# Tuning a nanobody against a Streptomyces carrier domain

The target is a carrier domain-containing protein from Streptomyces, or possibly one domain of it: MNPPPKQNQAALAPHLQERLHRLLDREFEWNGTVTEEDDRPLLNLPGVDSLGLLRAMTCIQKEFSVAFSDEELFDLRTVGDLRALLAAKAGSGP

The starting binder is a 124-residue nanobody: QVQLQESGGGLVQAGGSLRLSCTVSGRTSSIYIMGWFRQAAGKGREFVAAMRWSGDSTYHTDSVKGRFTISKDSAKNTMYLQMNSLKPEDTAVYYCAHPSHPLLPLKAEEYANWGQGTQVTVSS

The predicted pose of the binder on its target:
């Protein structure tokens, strides 16, 4: 029996995913050394703590002209969660 | 500031239940998230569960999911941890705590304010 297909979640467009990566790479000074798998916890990424992540969320909101609610911030755990949140928001802005 | 006080701990046999309470007083408008941690003897503080203070969103660590339920009573400024199907591995001092921001941290060092703790002991 095949596993069920993945839920049809809006995937973050590749150009937006590249912009998000460059922003995070710059904010946390990874110098291209970090791979971002969807299941990787955000707080396990190198150099990331909660205050840094909060700053990064502010930068993301500005870069992508989006706003994140306190509920949405509460639900963020992994890189995939962030990509999904941004995908859901980016359909309304540049 | 904000003061947190846990209660409801005690001795219970494996398979039993307890409900912990965390009463919150002071400037509660500054609270985004409330959480529960536990500390077994000789171990660090381990995340158990958390919830948004001005909402219904909850999160439980995998080892307690399905057995423990976090909840609140806003009228009483009290958070609860209903612990069912208790195991000896759940033996610990349980703490309530909150961070200073709306992102959910899973590490104890990111929490700003802590209660005194309440002991839960589960015997076989």
């Amino acid at each position: 029996m095949n596993p069920p297909p993945k839920q049809n979640q809006a995937a973050l467009a590749p150009h937006l995913q590249e912009r998000l990566h460059r922003l995070l790479d710059r904010e946390f000074e990874w110098n291209g050394t970090v791979t971002e798998e969807d299941d990787r916890p955000l707080l396990n990424l190198p150099g990331v703590d909660s205050l840094g992540l909060l700053r990064a969320m502010t930068c993301i909101q500005k870069e992508f002209s989006v706003a994140f609610s306190d509920e949405e911030l509460f639900d963020l755990r992994t890189v995939g969660d962030l990509r999904a949140l941004l995908a859901a928001k980016a359909g309304s802005g540049p | 500031q904000v003061q947190l006080q846990e209660s409801g701990g005690g001795l219970v046999q494996a398979g039993g239940s307890l409900r912990l309470s965390c009463t919150v007083s002071g400037r509660t408008s500054s609270i985004y998230i409330m959480g529960w941690f536990r500390q077994a003897a000789g171990k660090g503080r381990e995340f158990v569960a958390a919830m948004r203070w001005s909402g219904d969103s909850t999160y439980h660590t995998d080892s307690v999911k399905g057995r423990f339920t976090i909840s609140k009573d806003s009228a009483k400024n009290t958070m609860y941890l209903q612990m069912n199907s208790l195991k000896p591995e759940d033996t610990a001092v349980y703490y309530c705590a909150h961070p200073s921001h709306p992102l959910l941290p899973l590490k104890a060092e990111e929490y700003a304010n802590w209660g005194q703790g309440t002991q839960v002991t589960v015997s076989s």

The site is mostly helical. One stretch of the target presents S50, L53 and L54, and another presents D70, E71, L73 and F74, with R77 in the following loop. The nanobody's CDR3 reaches both stretches, while CDR1 and CDR2 gather around F74. Numbering is sequential along each chain rather than by an antibody scheme.

All structures and effects here come from computation, not from experiment. Each candidate is one mutation of the incumbent, the best design so far.

## The middle of CDR3

Following P102I, the target is predicted to be bound worse than by the incumbent. The binder's proline rests against target D70, whereas the isoleucine version cannot be placed reliably. Proline restricts the backbone, so its removal may loosen the loop.

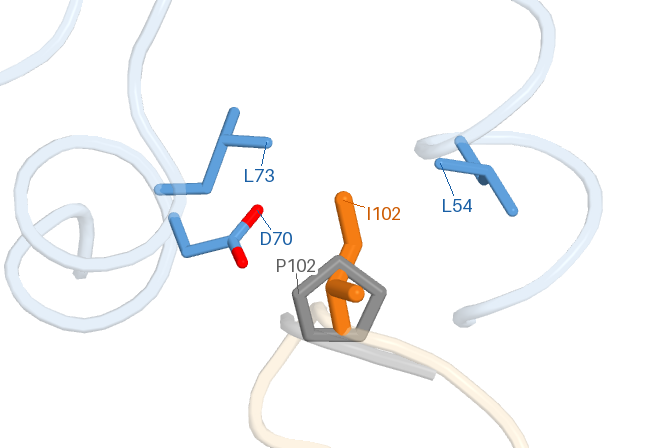
P102I is shown with the old side chain in gray, the new one in orange, and target L54, D70 and L73 in blue. The close-ups each come from a single predicted structure, whose polar contacts are dashed; the text goes by what most predictions agree on, which may be fewer bonds.

The binder with L103N is expected to bind far less avidly than the incumbent. The leucine nestles among target L53, L54 and L73, and with asparagine the model finds no convincing binding mode. A polar amide is probably a poor partner for this cluster of leucines.

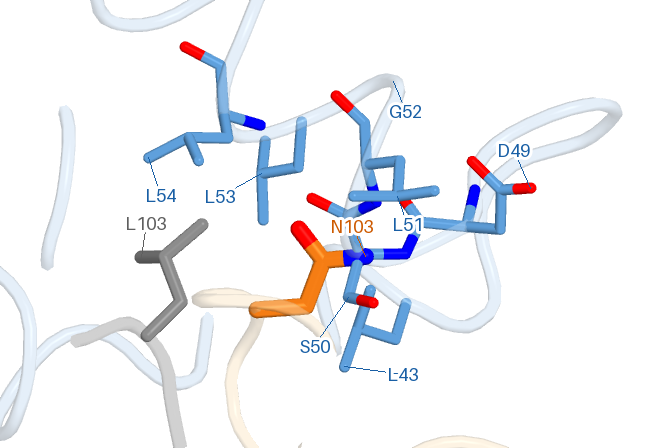
L103N is overlaid on the earlier design's pose, with target L43 and the stretch from D49 to L54.

The next candidate is P102E, predicted to be a much looser binder. The proline's contact with target D70 gives way to an uncertain complex. Besides freeing the backbone, glutamate would bring a negative charge toward that aspartate, which may add to the cost.

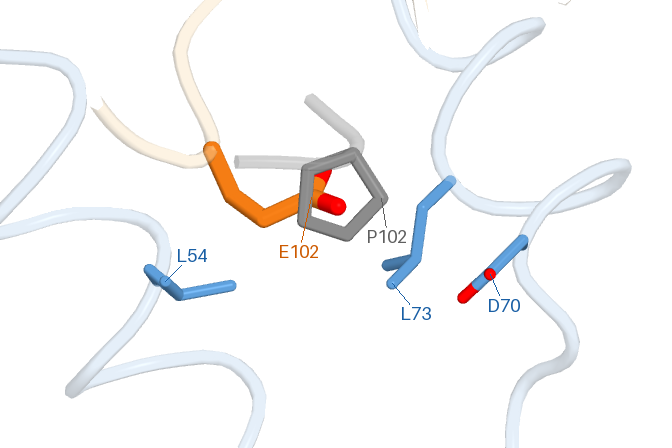
P102E is overlaid on the earlier design's pose, with target L54, D70 and L73.

Given L104Y, the model expects greatly diminished binding. The leucine lies against target F74, but the tyrosine variant has no dependable placement. An aromatic pairing can look attractive, yet the larger, more rigid side chain may not fit here.

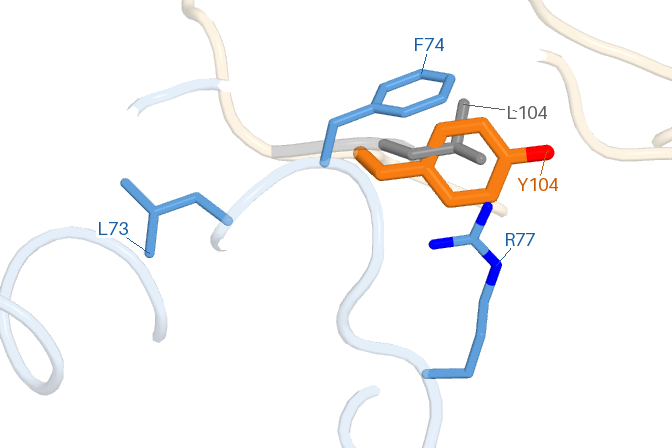
L104Y is shown with target L73, F74 and R77.

Following L104M, predicted binding is weaker than the incumbent's. Methionine keeps the contact with target F74 and also reaches R77, while the binder's Y59 loses its own contact with F74. A flexible hydrophobic chain seems able to fill the position, though perhaps at the expense of the surrounding fit.

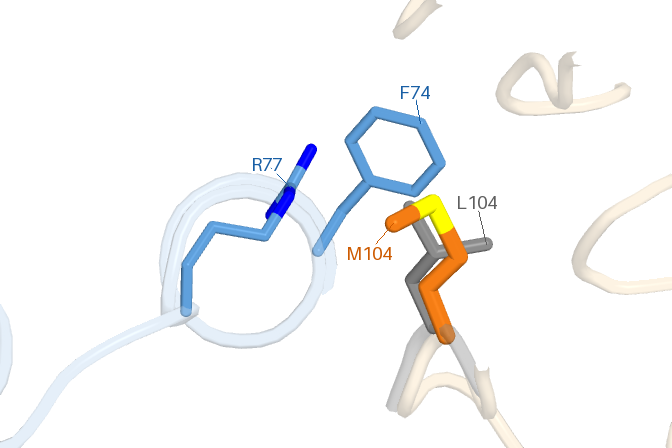
L104M is shown with target F74 and R77.

## Around target S50 and E71

The binder with E110I is predicted to bind much less avidly. This CDR3 glutamate hydrogen-bonds to both the side chain and the backbone of target S50. Isoleucine's side chain can make neither bond, which plausibly explains why the complex becomes poorly defined.

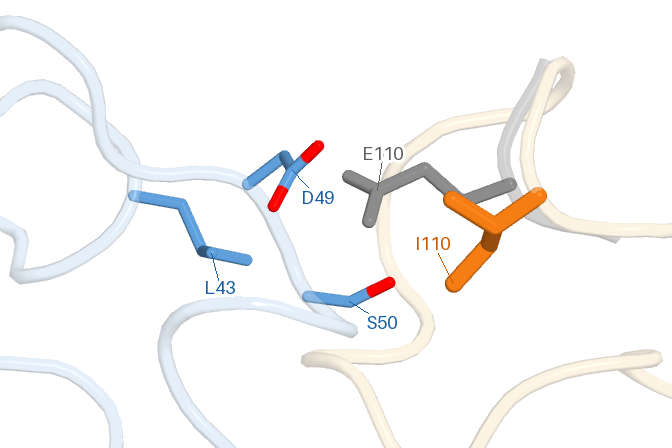
E110I is overlaid on the earlier design's pose, with target L43, D49 and S50.

The mutation under evaluation is now R52K, and the result is modelled as a looser binder. In CDR2, arginine lies across target D70, E71 and F74. Lysine keeps E71 and F74 and even forms a salt bridge with E71, but it gives up D70, and binder Y59 again parts from F74. The new charge pair apparently does not repay the lost packing.

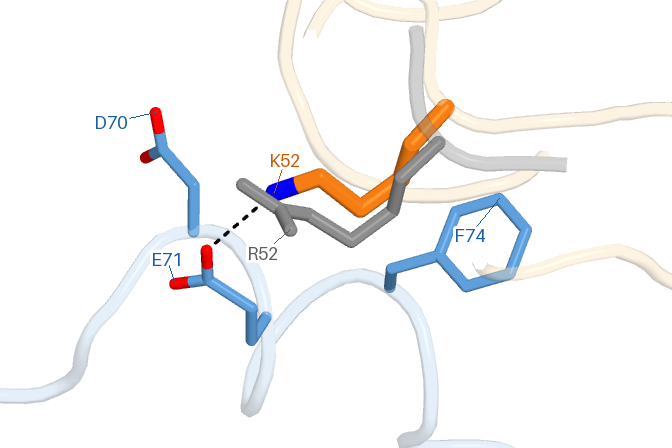
R52K is shown with target D70, E71 and F74.

Given R52H, the model expects sharply diminished binding. No trustworthy arrangement replaces the arginine's contacts with target D70, E71 and F74. Histidine is shorter and mostly neutral, so it probably lacks both the reach and the charge suited to this acidic patch.

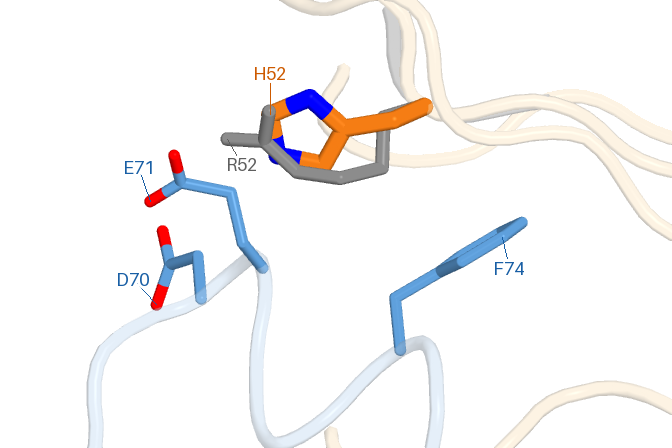
R52H is overlaid on the earlier design's pose, with target D70, E71 and F74.

## Along the CDR3 loop

Following A108E, the target is predicted to be bound about as well as before. Neither alanine nor glutamate makes a lasting contact with it, consistent with a position outside the interface. The incumbent keeps its alanine.

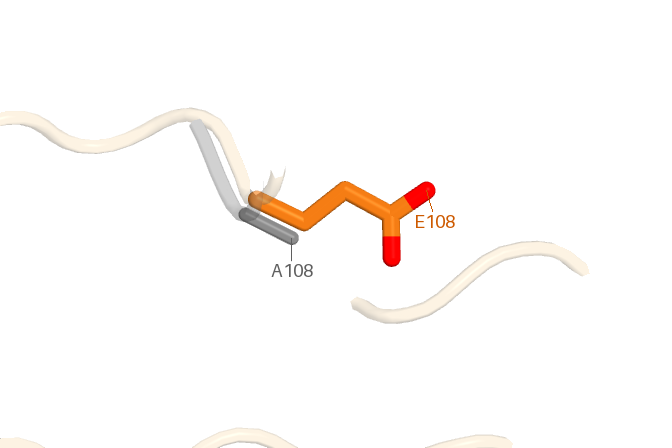
A108E is shown, with no target residue close enough to draw.

The binder with P102F is expected to bind far less avidly. Where proline touches target D70, phenylalanine leaves the docking unresolved. Branched, acidic and aromatic replacements all lose here, suggesting that proline's compact ring and backbone constraint are what matter.

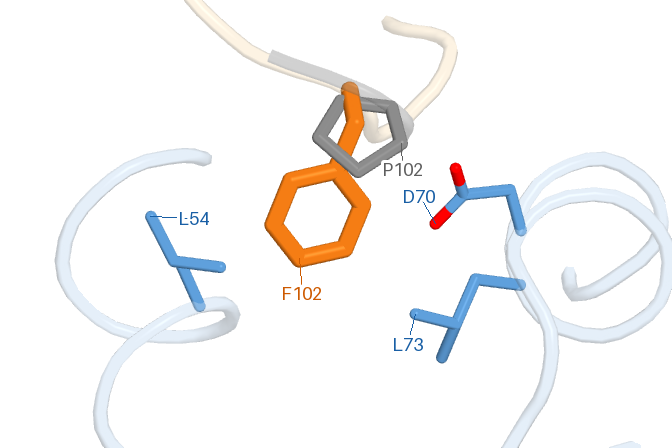
P102F is shown with target L54, D70 and L73.

Next comes A112L, predicted to be a tighter binder than the incumbent. Neither side chain touches the target consistently, so the contacts do not explain the gain, although an effect on CDR3's shape is possible. This candidate becomes the incumbent, and L112 is carried forward.

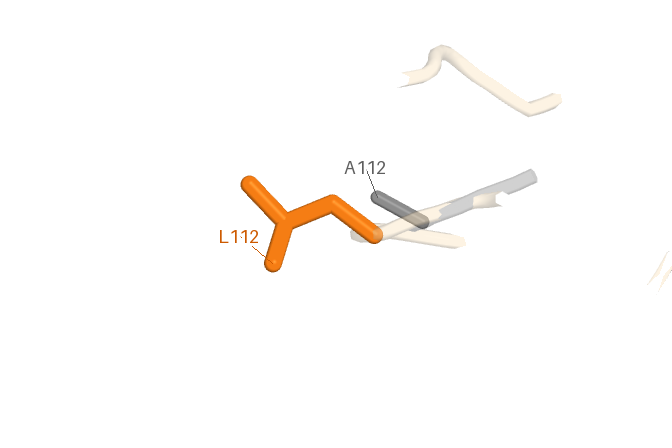
A112L is shown, with no target residue close enough to draw.

## Near target R77 and D49

Given Y59D, the model expects binding to fall far below the new incumbent's. The CDR2 tyrosine leans on target F74 and R77, while aspartate offers only a salt bridge to R77. As with R52K, a charge pair seems a poor trade for broad surface contact.

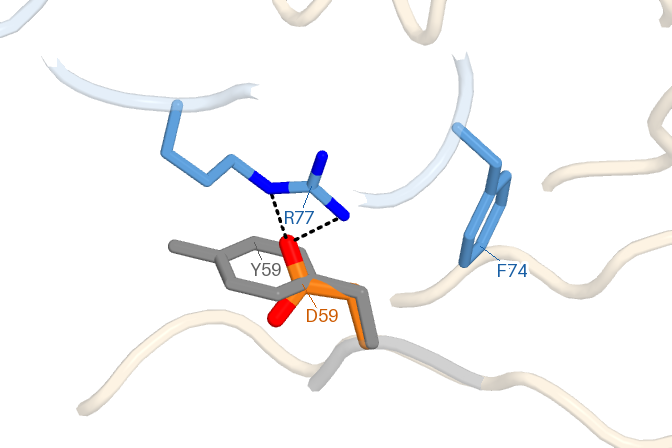
Y59D is shown with target F74 and R77.

Following E110Y, the target is predicted to be bound much worse. In the incumbent, the glutamate hydrogen-bonds to target S50 despite sitting near the like-charged D49. Tyrosine removes that potential repulsion but yields no reliable complex. Together with E110I, this suggests that the hydrogen bonds outweigh the awkward charge.

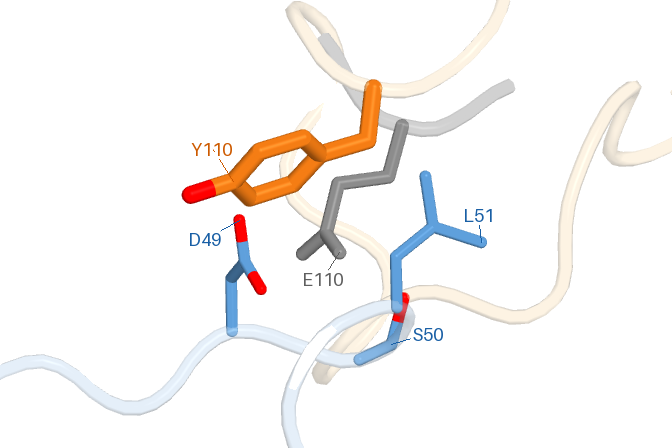
E110Y is overlaid on the earlier design's pose, with target D49, S50 and L51.

## The loops surrounding target F74

The binder with I33T is expected to bind far less avidly. This CDR1 position touches target F74 with either side chain, so the contacts alone do not account for the drop. Threonine is smaller and more polar, and may cover the ring less effectively.

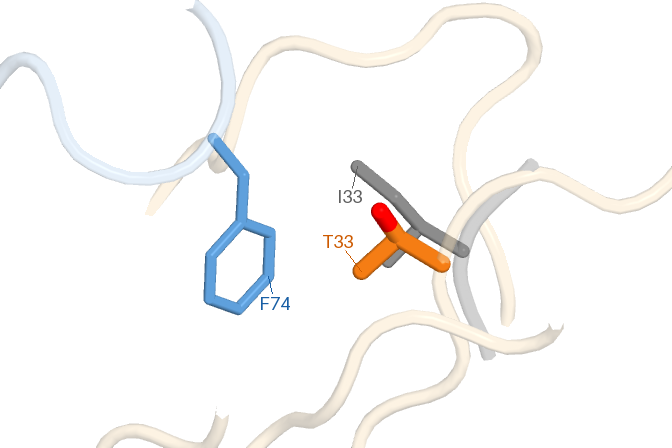
I33T is shown with target F74.

The candidate here is L104T, modelled as a much looser binder. The incumbent's leucine sits against target F74 and R77, whereas the threonine variant cannot be positioned with confidence. With tyrosine also costly and methionine less so, the position appears to want a medium-sized, nonpolar side chain.

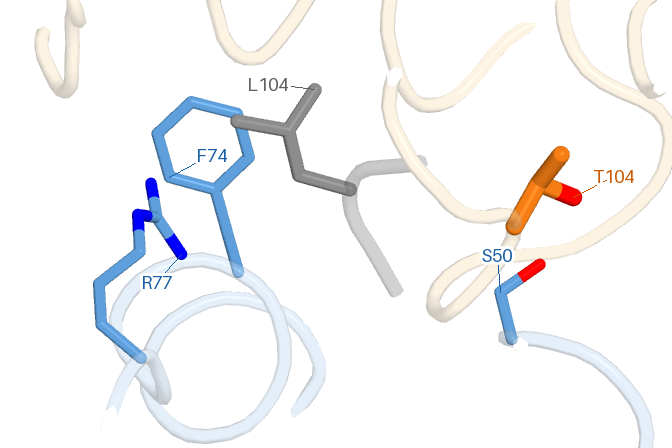
L104T is overlaid on the earlier design's pose, with target S50, F74 and R77.

Given S57Y, the model expects greatly diminished binding. The small CDR2 serine tucks against target F74, and with tyrosine the binding geometry becomes uncertain. There may be too little room for another ring beside F74.

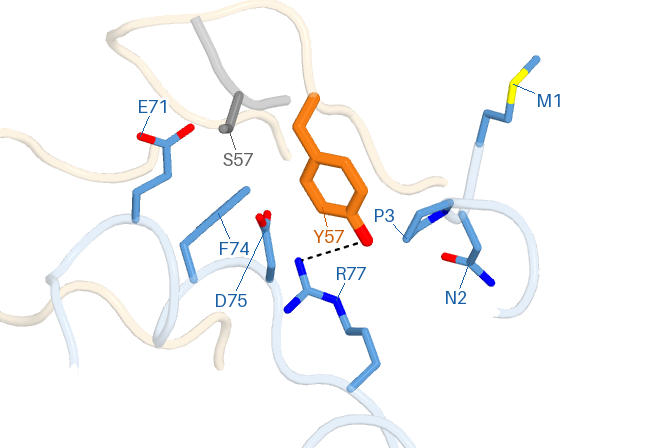
S57Y is shown with target E71, F74, D75, R77 and the N-terminal residues M1 to P3.

Following P99V, the target is predicted to be bound better than by the incumbent. Neither residue at this CDR3 position has a persistent target contact, but binder P102 now touches target L54 and forms a backbone-to-backbone hydrogen bond with F74. Replacing the proline near the loop's base may let its middle settle more closely onto the site. V99 is kept.

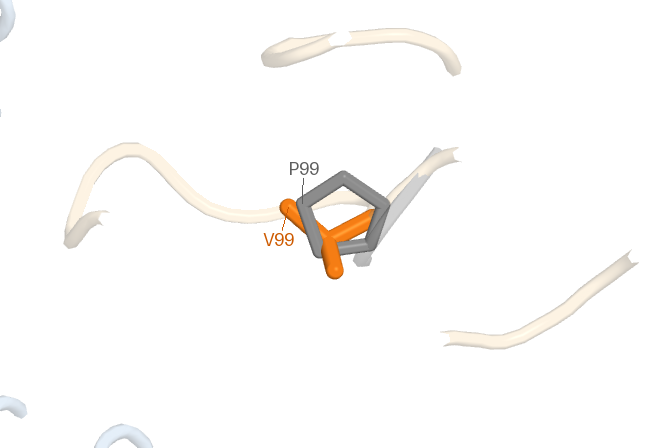
P99V is shown, with no target residue close enough to draw.

## The whole interface

The best design combines A112L and P99V. It is predicted to bind far better than the starting nanobody, and its interface is modelled with confidence.

Its sequence is: QVQLQESGGGLVQAGGSLRLSCTVSGRTSSIYIMGWFRQAAGKGREFVAAMRWSGDSTYHTDSVKGRFTISKDSAKNTMYLQMNSLKPEDTAVYYCAHVSHPLLPLKAEEYLNWGQGTQVTVSS

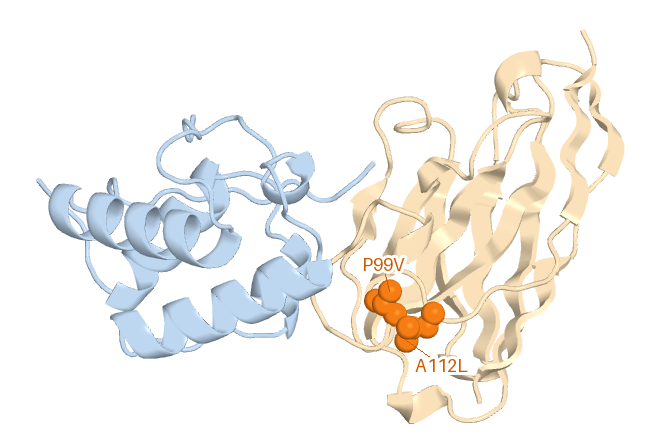
The final complex is shown with the target in pale blue, the binder in pale orange, and the P99V and A112L side chains as orange spheres.

The predictions favor a binder that surrounds target F74 with closely fitting side chains: aliphatic I33 and L104, a small S57, and a long R52 that also spans target D70 and E71. They prefer tyrosine to aspartate at binder position 59, which in the final model rests on target R77.

Across the rest of the site, they favor a hydrophobic L103 among target L53, L54 and L73, a proline at binder position 102, and E110 hydrogen-bonding to target S50. In the final model, binder H101 also hydrogen-bonds to S50, while binder P105 and Y32 touch target S50 and D70 respectively, though these positions are untested.

The predictions argue against making the hydrophobic contacts polar, putting large rings at binder positions 57, 102, 104 or 110, or trading packing for a salt bridge. They favor preserving the contact residues and adjusting CDR3 away from the target surface, with valine at 99 and leucine at 112.